# Side-chain replacements in a minibinder against a DUF3304 domain-containing protein

A strand-borne phenylalanine offers a binder two kinds of contact: an aromatic ring to pack against and a backbone to hydrogen-bond with. It belongs to the target, a DUF3304 domain-containing protein from the Telluria group, here paired with a 73-residue helical minibinder. All structures are model-generated, and all effects on binding are predicted from them rather than measured.

Target sequence: MAMKRIHEVWLRWCLFVVVGLSLTACEPEITHIELCGLNYTSNHIGFFVNGAAGADITPHAGGGGFVCCVGLPKRWRKGLQVTVRWRDDEQHPDVWKEKIVEVPRYEPSDIGFFAVHFYPDDSIKVLVTTKMAGYPGYPYPRPPKE

Starting binder sequence: NDEDVIPLHLFMEGGSLEAFERVMRRRRRRLEERLRRIPPGNREGRARVEIRLESLDRLERLFKKQFREHLLA

Modelled complex:
């Protein structure tokens, strides 16, 4: 009787500790930053990143703007991904495309806004950056005219 | 939805610091007016506007710095 009660108490405490540790297992601190898109395609693009809507983007560099906000961890971690959903919102508004895209490593000093780059082959590149395409150090060119 | 968009290409392709600051002041004023209309008890609604204000402040600091660096370079 005493052994059975001590065992049960230990099991309940162990379960409570495991549950408590799981509840305190870190959710990363999240920062909310502006979202923009750069359109290297001939299509009008409507898009979302992790459910956050971006501004519609006319073909090439002429369409985009900043919209608040997408949430990202303050500290980058290996395997960090976002889900990008997009469509040609003028010609094929009922056809959605979706990709899970790896977020390149960023340091806290790189946290300014989130830029999504859409290419004609349906490839997607994302970047956490303080600089816009055309400034020194930006890894991608400005979208060319068609 | 146009009210929520800060036009990027105008500032990056021949825009001016003055035009940028004008857009940022107008956007900030609208968000501050929205915040004043949200009751203190509506914490979620106020927090959503405060996140937007924080994001706007970050964006303004980034682009003011980049305009100055571009002019000095």
């Amino acid at each position: 009787m005493a052994m059975k009660r001590i065992h049960e108490v230990w099991l309940r405490w162990c379960l409570f500790v495991v549950v408590g540790l799981s509840l305190t297992a870190c959710e990363p601190e999240i920062t909310h930053i502006e979202l923009c898109g750069l359109n290297y395609t001939s299509n009008h693009i409507g898009f979302f990143v992790n459910g956050a809507a971006g501004a519609d983007i006319t073909p090439h560099a002429g369409g985009g703007g900043f919209v608040c906000c997408v949430g990202l961890p303050k500290r980058w971690r290996k395997g960090l991904q976002v889900t990008v959903r997009w469509r040609d919102d003028e010609q094929h508004p009922d056809v959605w495309k979706e990709k899970i895209v790896e977020v390149p490593r960023y340091e806290p000093s790189d946290i300014g806004f989130f830029a999504v780059h859409f290419y004609p082959d349906d490839s997607i590149k994302v970047l956490v950056t303080t600089k816009m395409a055309g400034y020194p150090g930006y890894p991608y060119p400005r979208p060319p005219k068609e | 939805n146009d009210e929520d968009v800060i036009p990027l290409h105008l500032f990056m392709e021949g825009g001016s610091l003055e035009a940028f600051e004008r857009v940022m002041r107008r956007r900030r004023r609208r968000l501050e007016e929205r915040l004043r209309r949200i009751p203190p008890g509506n914490r979620e609604g106020r927090a959503r506007v405060e996140i937007r204000l924080e994001s706007l402040d970050r964006l303004e600091r980034l682009f003011k710095k980049q305009f100055r660096e571009h002019l000095l370079a």

The phenylalanine is target F66. Initially, binder I6 pairs with its backbone while binder L8, L59 and F63 gather around it. The binder's third helix also runs past target H32, E34, G112, F113 and T130. Each candidate is made from, and compared with, the best design so far, called the template.

## D4→W and S55→W

Within the binder, D4→W with S55→W greatly decreases predicted affinity. Binder D4 only grazes target F66 and V67, whereas S55, on the third helix, hydrogen-bonds to target E34. The candidate has no reliable pose. Crowding at position 55 is plausible, but the two replacements cannot be separated.

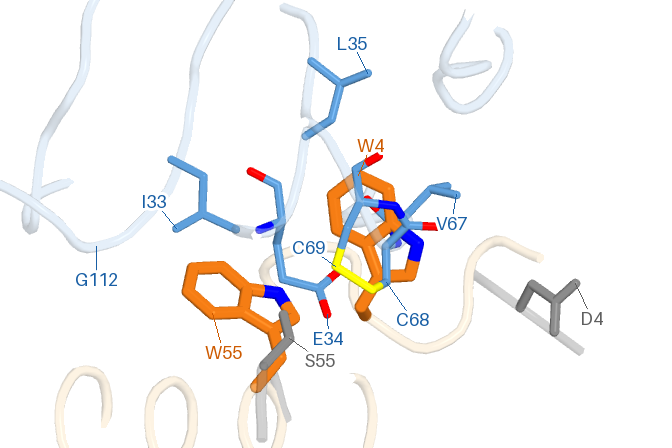
S55→W and D4→W are laid onto the template's pose near target E34, V67 and C68, with old side chains gray, new ones orange and target residues blue. These views use one predicted model apiece and draw its polar contacts as dashes; the description keeps to bonds found in a majority of the models.

## L56→H

According to the structural model, L56→H increases binding, and the candidate becomes the template. Both side chains merely brush target E34 from the third helix. Elsewhere, binder R27 on the second helix gains a salt bridge to E34, while binder M12 leaves target M132, so the benefit may be indirect.

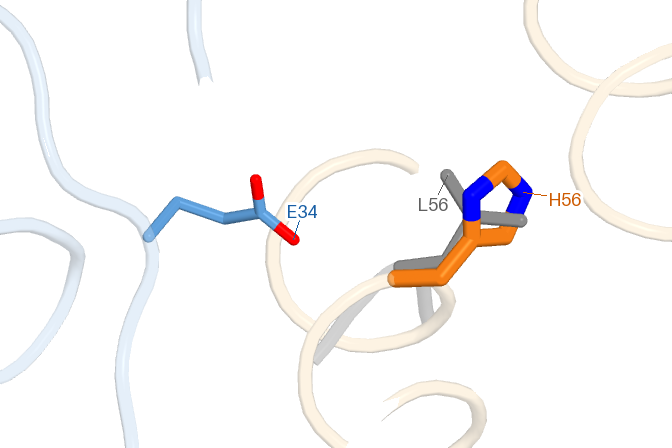
L56→H is shown beside target E34.

## S55→D and L59→D

Introducing S55→D and L59→D sharply weakens predicted affinity. In the template, S55 hydrogen-bonds to the side chain and backbone of target E34, and L59 lies against target E34 and F66. No credible pose emerges, possibly because two new carboxylates face an acidic residue and a hydrophobic contact is sacrificed.

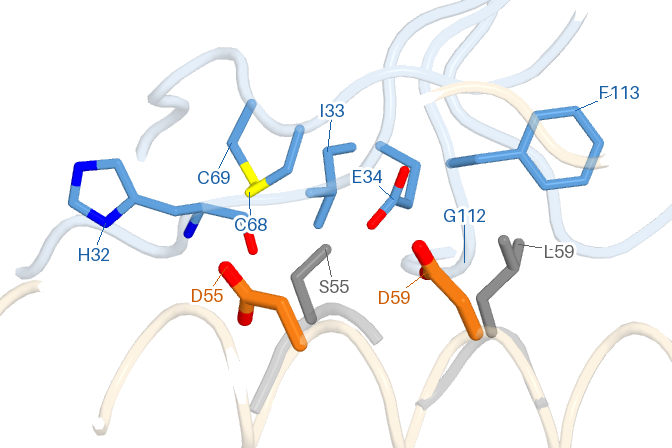
S55→D and L59→D are laid onto the template's pose near target E34, C68 and F113.

## V5→N and L71→E

Judged against the template, the modelled hold with V5→N and L71→E is far looser. These loop residues originally touch target A55, G65 and V67 (V5) and target Y135 (L71). N5 meets only target G64, and E71 has no stable partner. The pose shifts and binder I6 loses its backbone bond to target F66, which may outweigh new contacts from binder R58 and Q66.

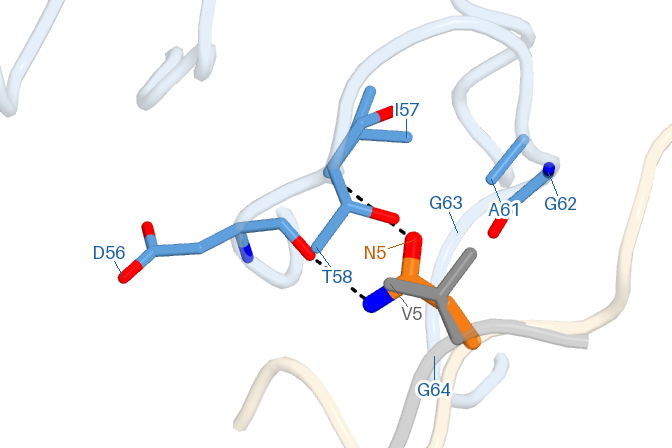
V5→N is shown near target G62, G63 and G64, with the old binder laid onto the new pose.

## V5→W and L62→T

V5→W with L62→T is predicted to be highly unfavorable for binding. W5 keeps none of the valine's contacts, and T62, on the third helix, retains target F113 and T130 but loses G112. A new salt bridge from binder E69 to target K131 apparently cannot offset the lost packing.

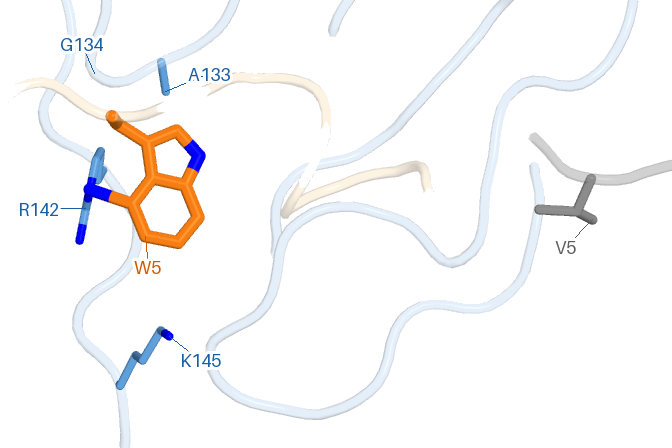
V5→W is shown near target A133, R142 and K145, with the old binder laid onto the new pose.

## L8→M

Within the binder, L8→M does not appreciably alter predicted affinity, and leucine stays. Both side chains reach from the first helix to target C36, F66 and M132, with methionine exchanging target G62 for G63 and G65. Either hydrophobic shape seems to fit.

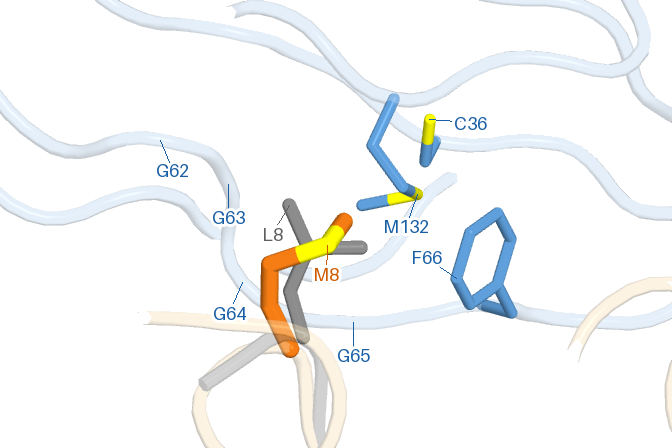
L8→M is shown among target C36, F66 and M132.

## H56→E

According to the structural model, H56→E greatly decreases binding. The histidine's faint contact with target E34 disappears and the pose shifts, breaking binder R27's salt bridge and binder F11's contact with target F66. Since leucine and histidine both fare better, a negative charge near E34 is the likely difficulty.

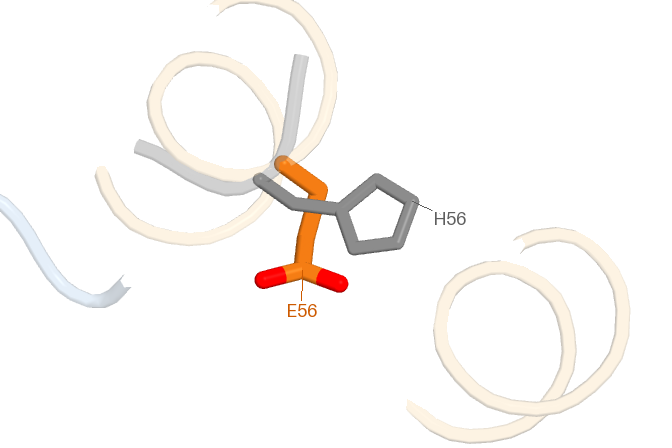
H56→E is shown with the old binder laid onto the new pose and no target residue near enough to draw.

## R27→K and S55→R

Combining R27→K with S55→R severely weakens expected affinity. Both original residues engage target E34, and although both replacements are positively charged, the candidate finds no dependable pose. Complementary charge seems insufficient without suitable size and reach.

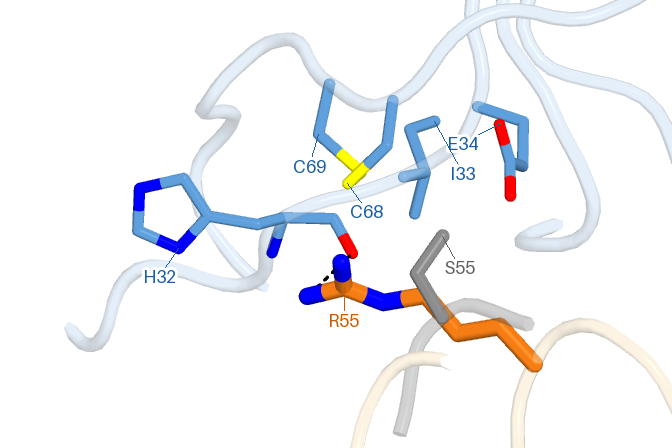
S55→R is shown near target H32, E34 and C68.

## I51→R and L71→W

Relative to the template, I51→R with L71→W gives a much looser predicted hold. R51, on the third helix, rests against target H32 as isoleucine does, but W71 loses target Y135. Binder V5 and F11 also part from target V67 and F66, respectively, suggesting a disturbance beyond the replaced positions.

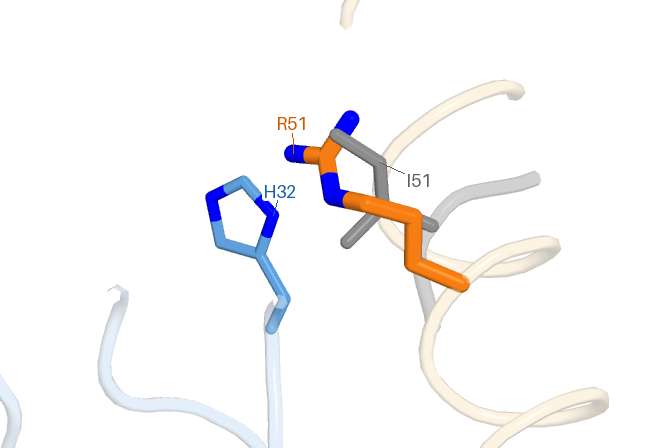
I51→R is shown beside target H32.

## E13→N and S55→Y

E13→N with S55→Y is computed to be very unfavorable for binding. Binder loop residue E13 scarcely reaches target R142, whereas S55 hydrogen-bonds to target E34. The candidate cannot be placed with confidence, and the bulky tyrosine is the likelier cause.

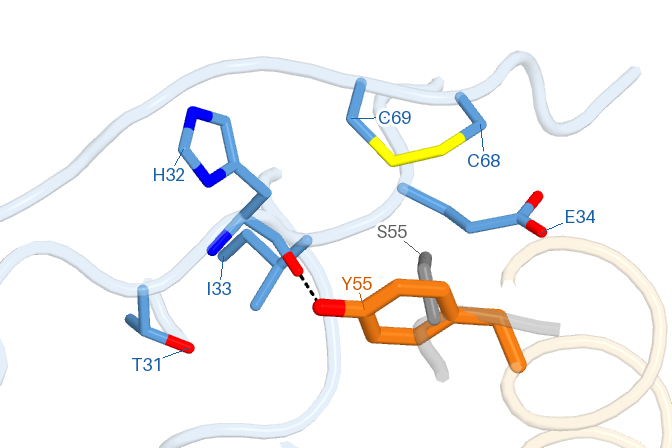
S55→Y is shown near target H32, I33 and E34.

## L8→K and S55→Y

Within the binder, L8→K with S55→Y greatly decreases modelled affinity. Again no reliable pose results. Besides removing the serine that bonds to target E34, the pair puts a charge where binder L8 meets nonpolar target F66 and M132. Either replacement could be responsible.

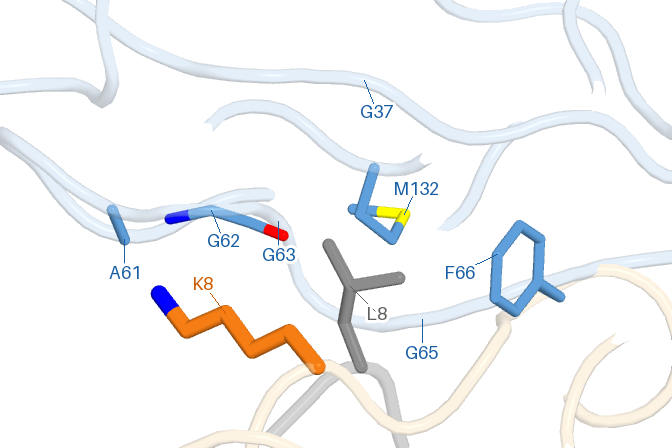
L8→K is laid onto the template's pose near target G62, F66 and M132.

## E13→D and R27→I

According to the structural model, E13→D with R27→I decreases binding. Neither new residue keeps a steady contact, although binder M12 now reaches target M132 and R142. Losing R27's salt bridge to target E34 probably matters more than losing E13's marginal contact with target R142.

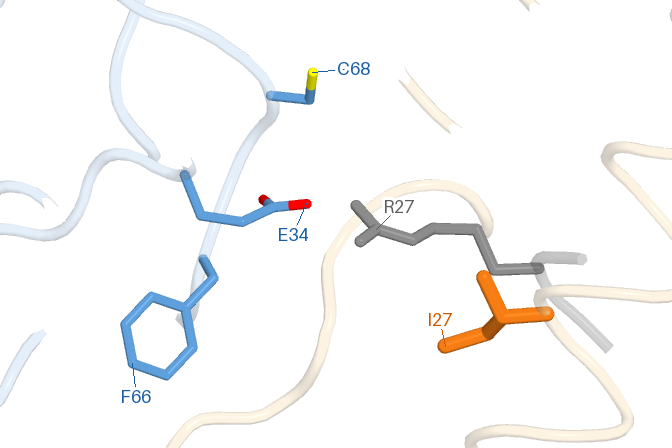
R27→I is shown with target E34, F66 and C68.

## S55→F and A73→K

Pairing S55→F with A73→K strongly weakens predicted affinity. F55 trades the serine's hydrogen bonds for packing against target H32, E34, C68 and C69, while the binder's last residue loses its backbone bond to target R142. Binder V5 sheds contacts and I6 unpairs from target F66, so the ring may be accommodated at that loop's expense.

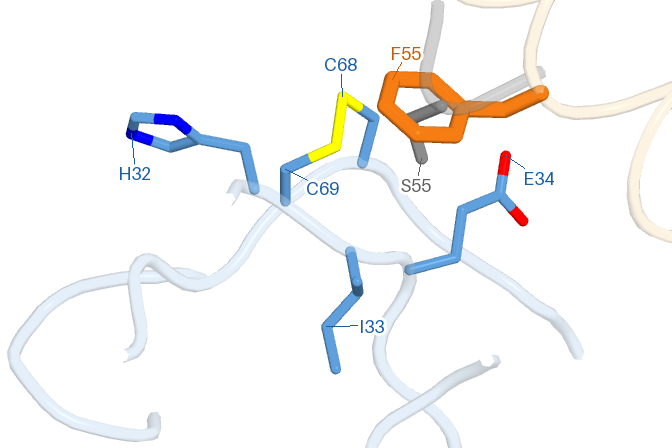
S55→F is shown among target H32, E34, C68 and C69.

## F11→Q and Q66→K

Judged against the template, the computed hold with F11→Q and Q66→K is looser. Q11, on the first helix, still touches target F66 but offers no aromatic ring. On the third helix, K66 lies against target Y135 instead of bonding to the backbone of target T130. Either loss could contribute.

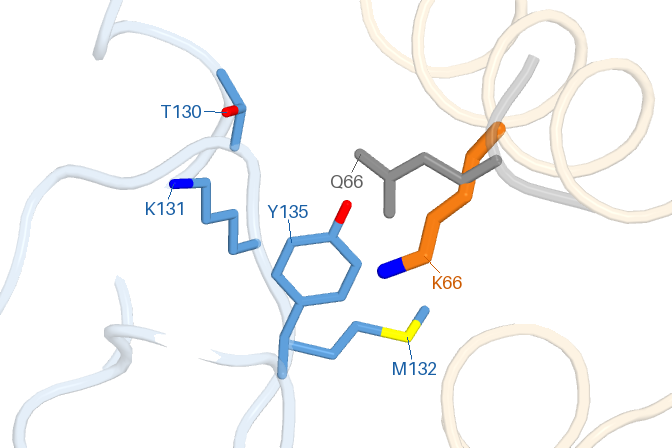
Q66→K is shown near target T130, K131 and Y135.

## S55→A and L62→I

S55→A with L62→I is predicted to be favorable for binding, and both enter the template. Binder A55 gives up the hydrogen bonds to target E34 and settles against target I33, while I62 keeps target G112 and T130 but not F113. Binder R58 and M12 gain packing with target I33 and M132, respectively. Smallness at position 55 may matter more than hydrogen bonding, though neither replacement is tested alone.

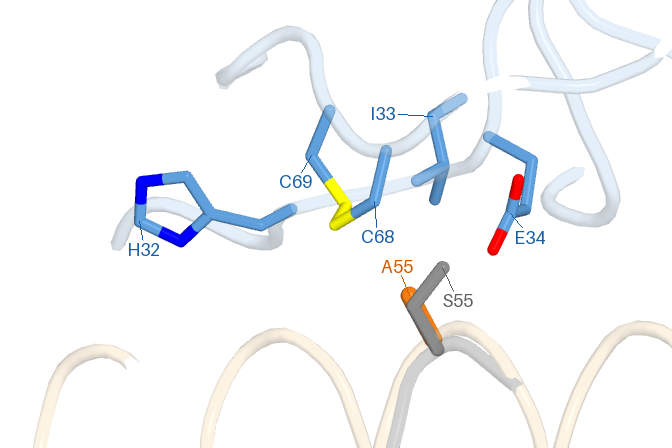
S55→A is shown near target H32, I33 and E34.

## E13→D and Q66→S

Within the binder, E13→D with Q66→S leaves predicted affinity essentially unaltered, and neither is kept. The shorter side chains lose E13's salt bridge to target K145, present in this template, and Q66's contacts with target T130 and K131. These interactions appear dispensable here.

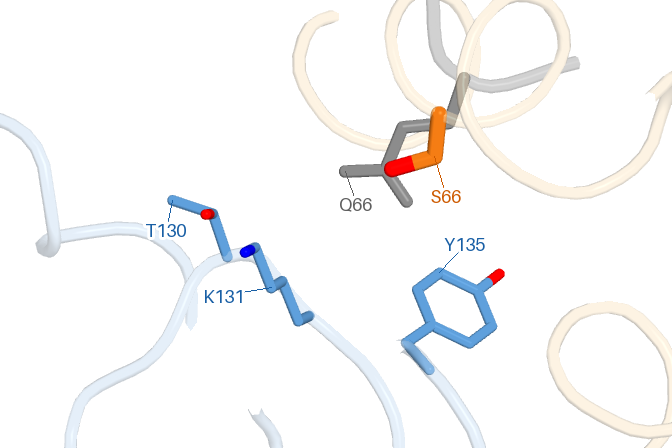
Q66→S is shown near target T130, K131 and Y135.

## F63→Y

According to the structural model, F63→Y leaves binding about the same, and phenylalanine stays. On the third helix, F63 contacts target F66, F113 and M132, whereas tyrosine has no persistent partner. Binder I62 regains target F113 as L59 loses it. The contacts do not explain this tolerance.

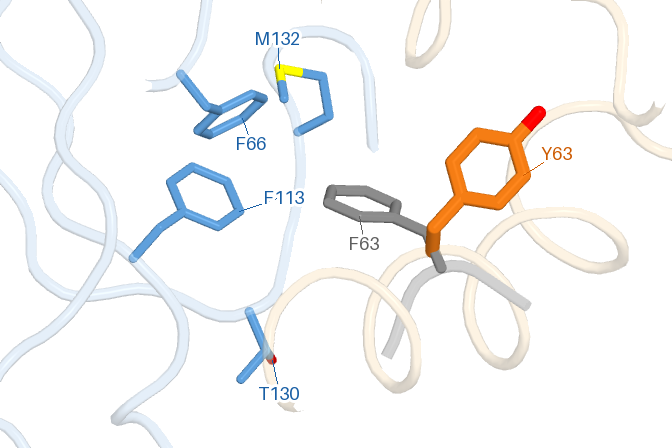
F63→Y is shown with target F66, F113 and M132.

## V5→Q

The replacement V5→Q leaves expected affinity much as it is and is not retained. Glutamine loses target G65 but preserves packing with target A55 and V67, perhaps through its methylene groups. The earlier asparagine and tryptophan candidates keep neither contact.

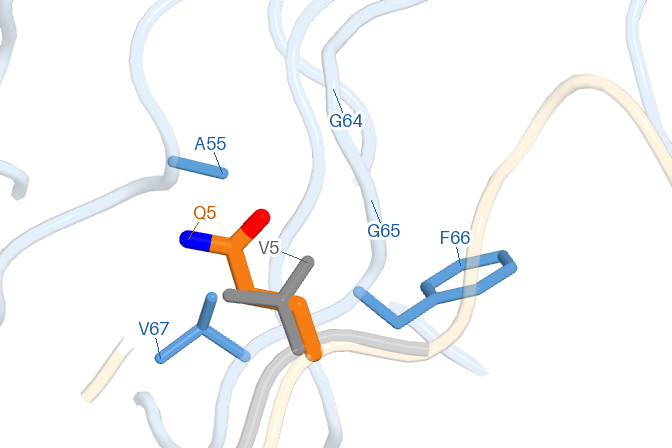
V5→Q is shown near target A55, G65 and V67.

## I6→V and H9→Y

Judged against the template, the predicted hold with I6→V and H9→Y is firmer, and both are kept. V6 preserves the backbone pairing and packing with target F66. On the first helix, Y9 makes a backbone-to-backbone hydrogen bond with target G62, where histidine has no steady contact. Binder M12 gains contacts with target R142, while L8 loses target C36. Because Y9 bonds through its backbone, the pair may act by reseating this segment.

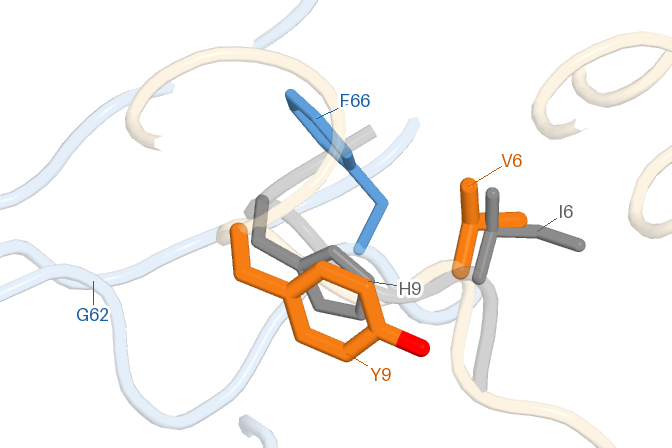
I6→V and H9→Y are shown with target G62 and F66.

## The resulting design and the target's preferences

The best design carries I6→V, H9→Y, S55→A, L56→H and L62→I. It is predicted to bind far better than the starting design, and its interface is modelled with confidence.

Final binder sequence: NDEDVVPLYLFMEGGSLEAFERVMRRRRRRLEERLRRIPPGNREGRARVEIRLEAHDRLERIFKKQFREHLLA

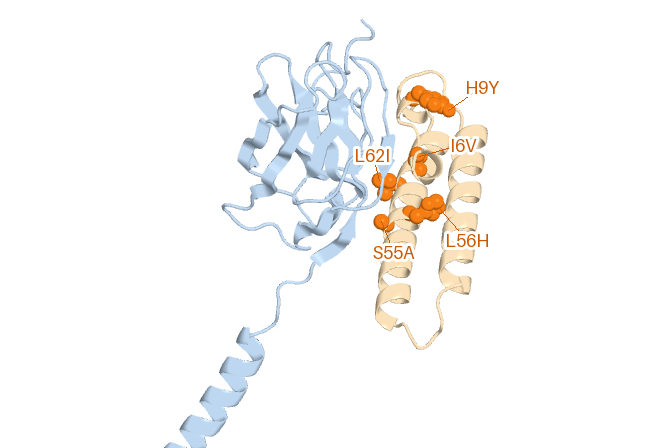
The whole complex is shown with the target pale blue, the binder pale orange and side chains that differ from the start as orange spheres.

The predictions favor a hydrophobic cluster over target F66, F113 and M132, supplied by binder L8, F11, M12, L59, I62 and F63, with methionine tolerated at 8 and tyrosine at 63. Beside it, the backbones of binder V6, L8 and Y9 bond to those of target F66, G64 and G62. Binder position 5 suits valine or glutamine, both of which reach target A55 and V67.

Along the target strand from T31 to I33 and the adjoining E34, the predictions favor a small residue at binder position 55, histidine at 56, and arginines at 27 and 58 for a salt bridge and hydrogen bonds. Leucine at 71, against target Y135, seems worth keeping, whereas binder positions 13 and 66 tolerate shortening.

The predictions disfavor glutamate at binder position 56. Less certainly, since the evidence comes from paired replacements, they also disfavor bulky or charged residues at 55, charges at 8 or 59, and changes that break the backbone pairing with target F66 or the salt bridge from binder R27 to target E34.